# Antibody Fv replacements against a citrate lyase acyl carrier protein

An arginine on a helix was the most distinctive residue of the site, met in the starting antibody by an aspartate, a serine, a tyrosine and a glutamate. The target was the citrate lyase acyl carrier protein of an unclassified Desulfovibrio, or possibly one domain of it. Nothing was measured: all structures and outcomes here came from computational prediction.

Target sequence: MHLSKIGEAGSAERGDILVTVTPAQEAGIQVELTGKPVILKQFGRQIKELIAETAAKSGVQHALISAKDGGALDCTIKARVRAAIQRAV

Starting antibody: VH: EVQLQQSGPELVKPGASVKISCKASGYTSTSRGFNWVKQSHGKSLEWIGDIYPLFGETSYNQKFKARATLTVDKSSSTAYMELRSLTSEDSAVYYCVKNGRGTKGSNDGVVWGTGTTVTVSS VL: DIVMTQSPASLAVSLGQRATISCRASKSLDFLGKSFLHWYQQKPGQPPKLLIYLASNLASGVPVRFSGSGSGTDFTLNIHPVEEEDVATYYCQHRFSLPWTFGSGTKLEIK

Predicted starting complex, target first:
Amino acid sequence: MHLSKIGEAGSAERGDILVTVTPAQEAGIQVELTGKPVILKQFGRQIKELIAETAAKSGVQHALISAKDGGALDCTIKARVRAAIQRAV
Amino acid sequence: EVQLQQSGPELVKPGASVKISCKASGYTSTSRGFNWVKQSHGKSLEWIGDIYPLFGETSYNQKFKARATLTVDKSSSTAYMELRSLTSEDSAVYYCVKNGRGTKGSNDGVVWGTGTTVTVSS
Amino acid sequence: DIVMTQSPASLAVSLGQRATISCRASKSLDFLGKSFLHWYQQKPGQPPKLLIYLASNLASGVPVRFSGSGSGTDFTLNIHPVEEEDVATYYCQHRFSLPWTFGSGTKLEIK
């Protein structure tokens, strides 16, 4: 899949996640995650891997994905990542 | 269904190291990390640490951080725990544990491995 | 580290009666409307098996005679009616903050 622009979906509101997908020249998917420190300390690694896995399953091989987690459920995270990717095509 | 098969029992001398394997079979997700848990004498359970396969990120219980190393081979879905400088207090059953679904502490679908008995004896 | 205190250490219950096991955490396990407390059953010679996740949710394949309740720092596992196959040690575990810690266990026996 080829990304041609920045795509964004969601919000940083409680229960949501704001996902921004930026095309990258470097191989692989890089994830930058922000949110409440207590959430990131305990769950940040899991959240980053879910984001990257979702993007890879959508056919992305080169991207920087920035995410601001407001406490989203896994289904919301996946949906926002997919939508941001679609908007970056 | 995920199944976790661990390597067999280990009999080692004090001061030695041991490396235990845990092979995941069945459907598994890279977002579900591997944990390692020590059980001494069939009772107290202690979390050693975890590793997430995609990025290789680890966390360790401070009690084990100086002596434990967690690794993963993504291509074979196999996690490893190396424990160094063994003493008799390290004699225990060691479990690998694959996280359940959900990134925010849900434990639904968690799977425990078969366990590996380590005996440290002079 | 969050300390998990289980009581009693052992419990003997007649078949068909109710077993009640308590778990107390040294700080609240509540976050975003959920309690990050899990219950496990361990039969002799076997690895632990998940019974209850997030304080009150029954894990797949677990009989409805197991139930969990509580929030904050105080949690309860109930087994009603107790059956012979329930002879095991029960552990609570939190997954609120690293490191994950376990209670010391409660051994259930049939009297």

Antibody residues carry HC (heavy chain) or LC (light chain) and are numbered sequentially along each chain, not by an antibody scheme. Residues without a prefix, such as that arginine, Arg45, belong to the target. Each mutant was made from the running best and compared with it.

(1) HC Ser29 to Phe, combined with LC Leu98 to Val, ranked worse than the starting design. The serine, in CDR-H1, had hydrogen bonded to Glu53, and the backbone of the CDR-L3 leucine to Gln42. Phenylalanine has no hydroxyl to offer a carboxylate, but the mutant could not be placed reliably, and neither replacement could be singled out.

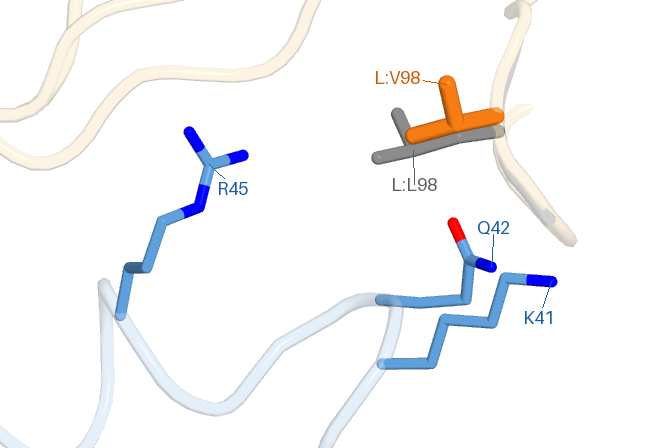
LC Leu98 to Val, overlaid on the earlier pose near Lys41, Gln42 and Arg45, with the old side chain gray, the new one orange and target residues blue. In every panel, a dashed line is a polar contact in that particular model; the discussion ignores those that don't recur across predictions.

(2) With HC Tyr52 to Gly, predicted binding was far weaker. This CDR-H2 tyrosine had lain against Arg45, Gln46 and Glu49 and hydrogen bonded to Gln46. No dependable pose emerged, probably because glycine left that stretch of helix uncovered and made the loop more flexible.

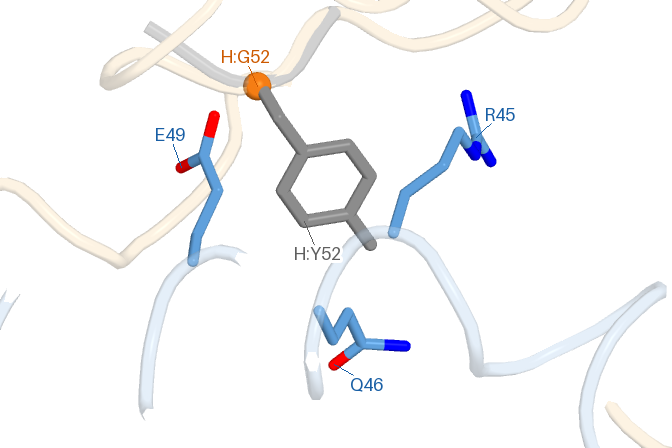
HC Tyr52 to Gly, overlaid on the earlier pose beside Arg45, Gln46 and Glu49.

(3) HC Ser29 to Gly plus HC Pro53 to Leu was expected to reduce affinity. Glycine removed the hydroxyl that had bonded to Glu53. The CDR-H2 proline had only grazed Glu49, though it may have held its loop in shape. The binding mode was uncertain, so both explanations remained tentative.

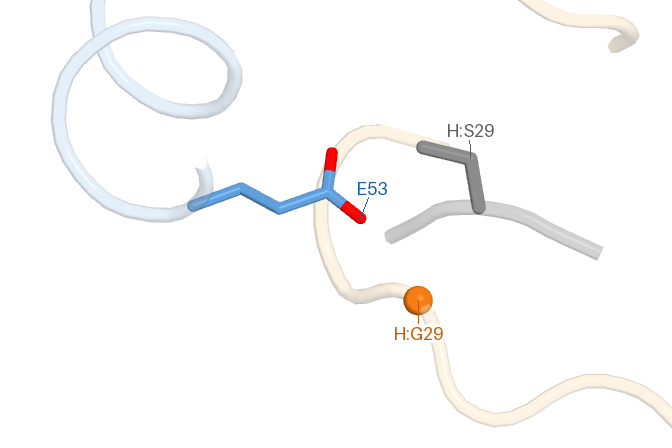
HC Ser29 to Gly, shown with Glu53.

(4) Pairing HC Tyr52 to Glu with LC Phe31 to Arg gave what was expected to be a much weaker binder. The model found no convincing pose. A negative charge near Glu49 may have been unfavorable, as may a positive one where the CDR-L1 phenylalanine had rested on the nonpolar Val38 and Ile39.

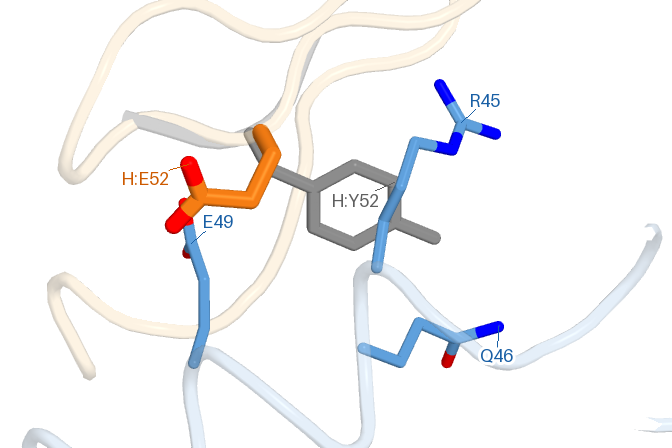
HC Tyr52 to Glu, overlaid on the earlier pose with Arg45, Gln46 and Glu49.

(5) HC Lys104 to Arg, together with LC Phe31 to Ile, was expected to enhance affinity. In CDR-H3, arginine preserved the lysine's salt bridge to Asp69, hydrogen bond to the Ala72 backbone and contact with Gly71, while leaning on Ile47 instead of Phe43. Its broad guanidinium group plausibly suited these acceptors. The isoleucine held Val38 but not Ile39, and the backbone of LC Phe96 gained a hydrogen bond to Gln42. The credit could not be divided, and both replacements entered the running best.

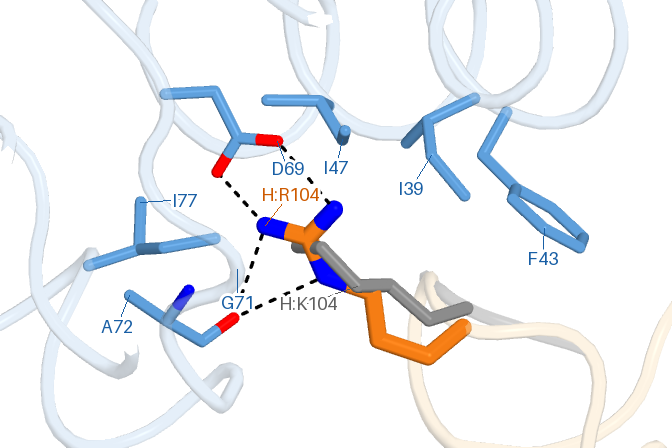
HC Lys104 to Arg among Phe43, Ile47, Asp69, Gly71 and Ala72.

(6) Predicted binding was weaker after HC Phe55 to Tyr. The CDR-H2 phenylalanine had packed against Lys48, Glu49 and Ala52, with its backbone hydrogen bonded to Glu49. Tyrosine traded all this for a hydrogen bond to the backbone of the target's Ile29, suggesting that satisfying the hydroxyl drew the ring out of its seat.

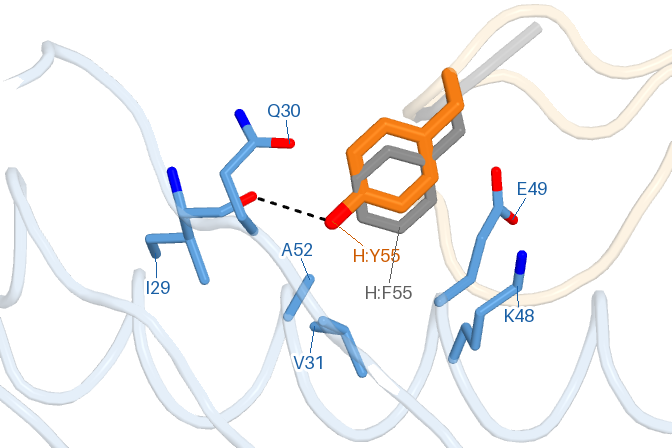
HC Phe55 to Tyr, with the target's Ile29, Val31, Lys48, Glu49 and Ala52.

(7) The mutant carrying HC Ser31 to Leu and HC Gly102 to Asp ranked worse. The serine had fitted against Glu49 and Leu50, whereas leucine only brushed Glu49 and Glu53. In place of the glycine's backbone hydrogen bond to Asp74, aspartate brought a like charge close by, a likely source of repulsion. Backbone hydrogen bonds from HC Thr30 to Glu53 and HC Phe55 to Glu49 also disappeared, as did the contact of LC Ile31 with Val38.

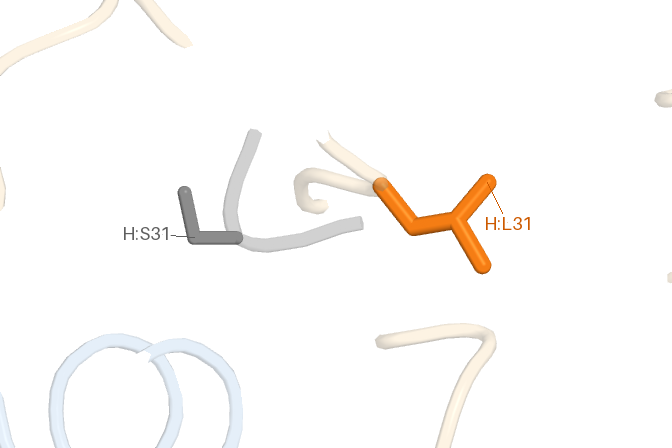
HC Ser31 to Leu, with the old binder overlaid on the new pose and no target residue near enough to draw.

(8) HC Tyr52 to Gln with LC Phe96 to Ser left predicted binding about the same, and neither was kept. Glutamine still lay against Arg45 but gave up Gln46 and Glu49, while the CDR-L3 serine retained the backbone hydrogen bond to Gln42. A long, neutral side chain seemed able to stand in for the tyrosine here, unless the serine was masking a loss.

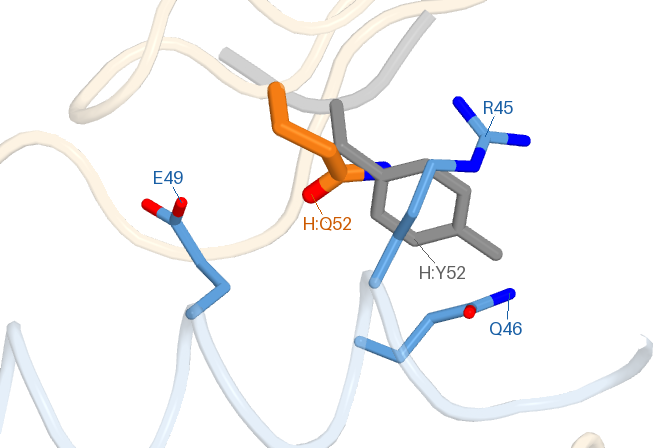
HC Tyr52 to Gln beside Arg45, Gln46 and Glu49.

(9) LC Phe96 to Tyr was expected to be a stronger binder and became the running best. Both residues made the same backbone hydrogen bond to Gln42, so the contacts did not explain the gain.

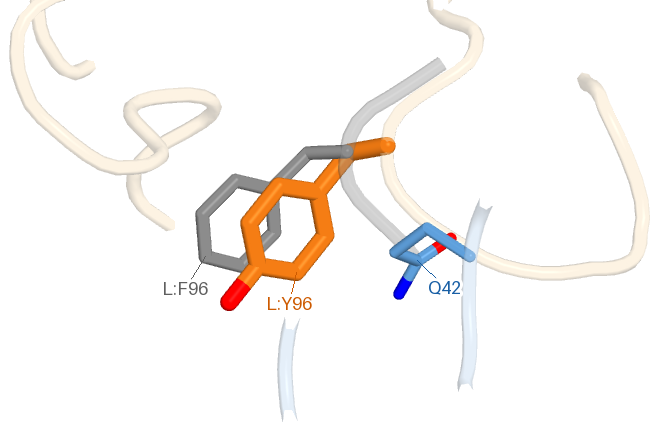
LC Phe96 to Tyr next to Gln42.

(10) LC Leu32 to Phe was expected to lower affinity. The CDR-L1 leucine had rested on Ile39, and phenylalanine kept that contact while also reaching Lys36. Nothing visible was lost, although the rigid ring may have fitted less comfortably than a branched aliphatic chain.

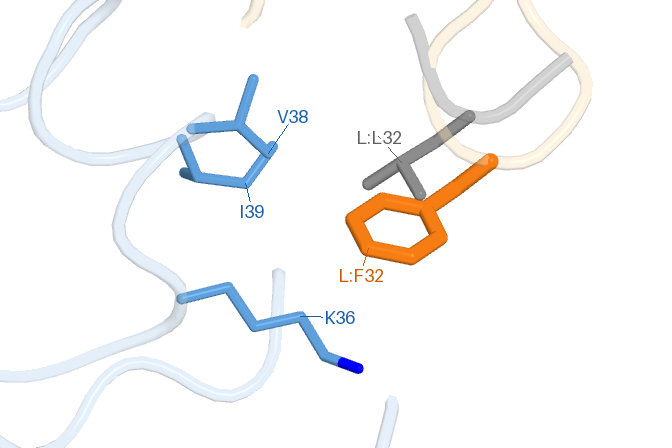
LC Leu32 to Phe near Lys36, Val38 and Ile39.

(11) HC Ser29 to Phe, this time alone, ranked far worse. The serine's hydrogen bond to Glu53 was no longer possible, and the pose was again unreliable. Read with mutants 1 and 3, this suggested a preference for a small hydrogen bond donor here.

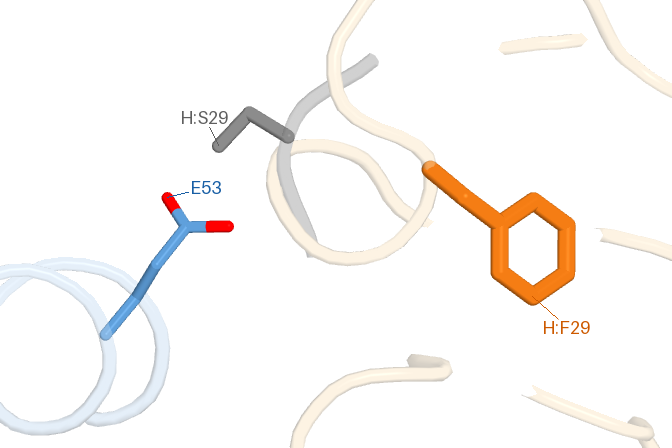
HC Ser29 to Phe, overlaid on the earlier pose with Glu53.

(12) For HC Gly105 to Ser plus LC Tyr96 to Val, predicted binding was weaker. The CDR-H3 glycine had just touched Phe43; serine made no lasting contact, though HC Arg104 now met Phe43. Valine kept the backbone hydrogen bond to Gln42. These small differences gave no clear reason for the decline.

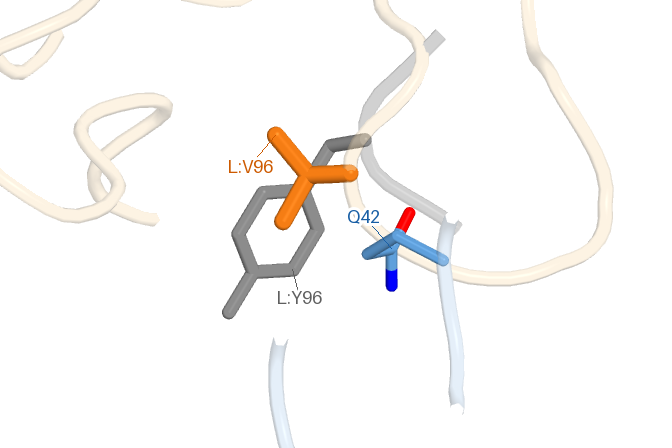
LC Tyr96 to Val next to Gln42.

(13) HC Leu54 to Phe was expected to enhance affinity greatly and was carried forward. The CDR-H2 leucine had packed on Glu49, Ala52 and Glu53. Phenylalanine kept the latter two and the backbone hydrogen bond to Glu49, and extended to the target's Ile29 and Ala56. The larger ring apparently covered a nonpolar patch between helix and strand, outweighing a hydrogen bond lost between HC Thr30 and Glu53.

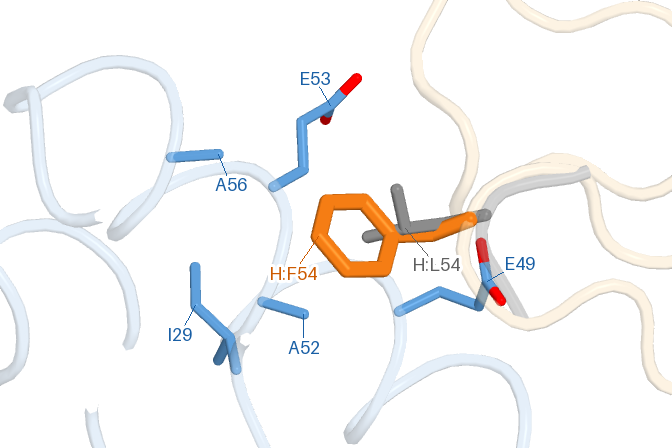
HC Leu54 to Phe with the target's Ile29, Glu49, Ala52, Glu53 and Ala56.

(14) Combining HC Thr30 to Asn with HC Tyr52 to Gln was expected to give a weaker binder. Asparagine maintained the threonine's contacts with Glu53 but not its hydrogen bond to Glu49. Glutamine lay on Arg45 and Glu49 but lost Gln46. HC Ser31 gained hydrogen bonds to Glu53, while HC Arg104 left Ile47. Mutant 8 had tolerated the glutamine, which cast some suspicion on the asparagine, but the backgrounds differed.

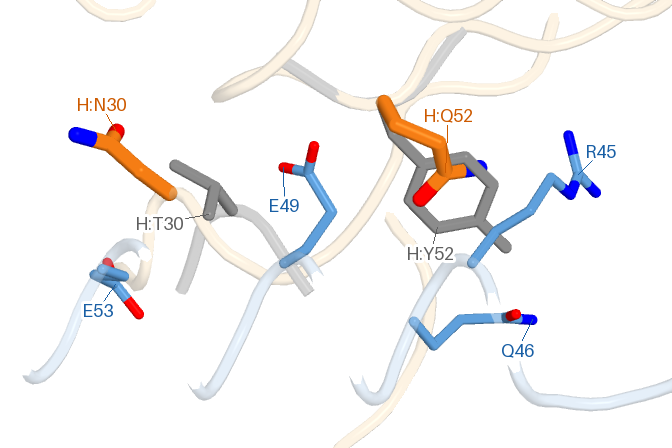
HC Thr30 to Asn and HC Tyr52 to Gln, with Arg45, Gln46, Glu49 and Glu53.

(15) With HC Phe55 to Asp and HC Arg104 to Val, predicted binding was much weaker. Aspartate formed a salt bridge with Arg45 but abandoned the ring's contacts with the target's Val31, Lys48, Glu49 and Ala52. Valine touched only Gly71 and could not bond to Asp69 or Ala72 as arginine had. The pose shifted, and HC Ser29 and HC Thr30 lost Glu53. The new charge pair evidently did not make up for these losses.

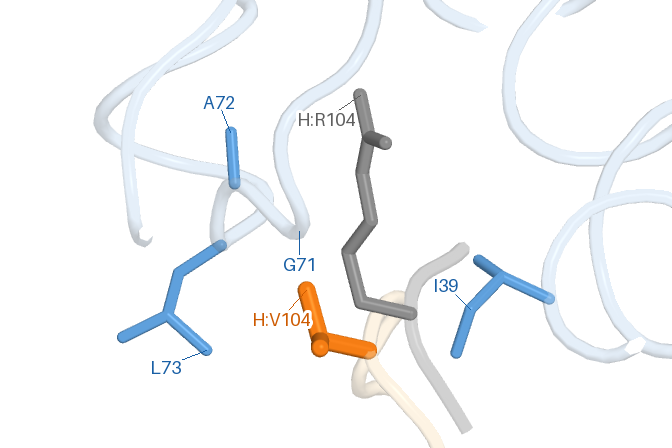
HC Arg104 to Val near Ile39, Gly71, Ala72 and Leu73, with the old binder overlaid on the new pose.

(16) LC Phe36 to Tyr with LC Ser97 to Thr ranked about level, and the running best stood. Either ring packed against Phe43, and threonine, like serine, scarcely reached Gln42. Both replacements were conservative and left these contacts as they were.

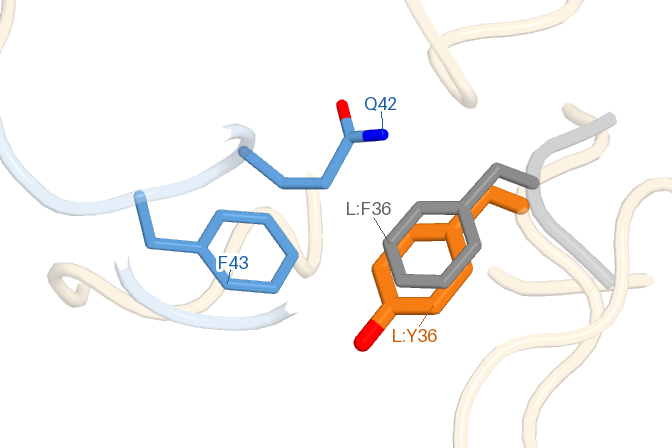
LC Phe36 to Tyr beside Gln42 and Phe43.

The best design overall was mutant 13, which carried HC Leu54 to Phe, HC Lys104 to Arg, LC Phe31 to Ile and LC Phe96 to Tyr. It ranked far better than the start, with a confidently modelled interface.

Final sequence: VH: EVQLQQSGPELVKPGASVKISCKASGYTSTSRGFNWVKQSHGKSLEWIGDIYPFFGETSYNQKFKARATLTVDKSSSTAYMELRSLTSEDSAVYYCVKNGRGTRGSNDGVVWGTGTTVTVSS VL: DIVMTQSPASLAVSLGQRATISCRASKSLDILGKSFLHWYQQKPGQPPKLLIYLASNLASGVPVRFSGSGSGTDFTLNIHPVEEEDVATYYCQHRYSLPWTFGSGTKLEIK

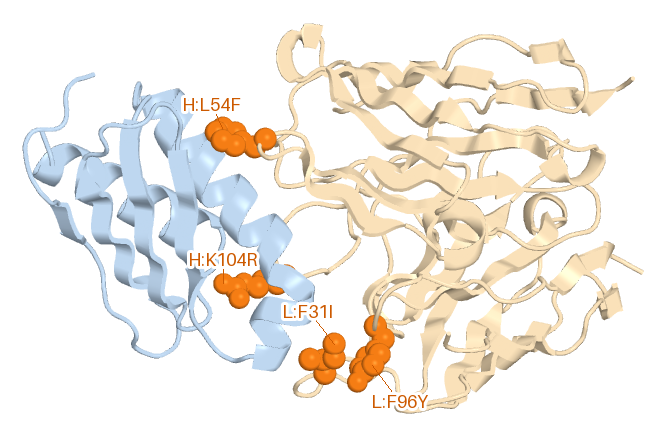
The final complex, with the target pale blue, the antibody pale orange and side chains that differ from the start as orange spheres.

The predictions favored a binder whose CDR-H2 covered the helix around Arg45 and Glu49. That meant phenylalanines at HC 54 and HC 55 over Ala52 and its nonpolar neighbors, and tyrosine at HC 52, where glutamine was tolerated in one pairing. Small hydroxyl side chains at HC 29 and HC 30 served Glu53 and Glu49. HC Asp50 and HC Ser59 held Arg45, and HC Thr103 bonded to Asp74, though these three were never varied. A long, positive side chain at HC 104 met Asp69 and the Ala72 backbone. On the light chain, the favored design had aliphatic residues at LC 31 and LC 32, a ring at LC 36 against Phe43 and, for unclear reasons, tyrosine at LC 96.

The predictions argued against glycine at HC 52, tyrosine at HC 55, and phenylalanine at HC 29 or LC 32. Less certainly, since these came only in pairs, they disfavored acidic residues at HC 52, HC 55 or HC 102 and loss of the positive charge at HC 104.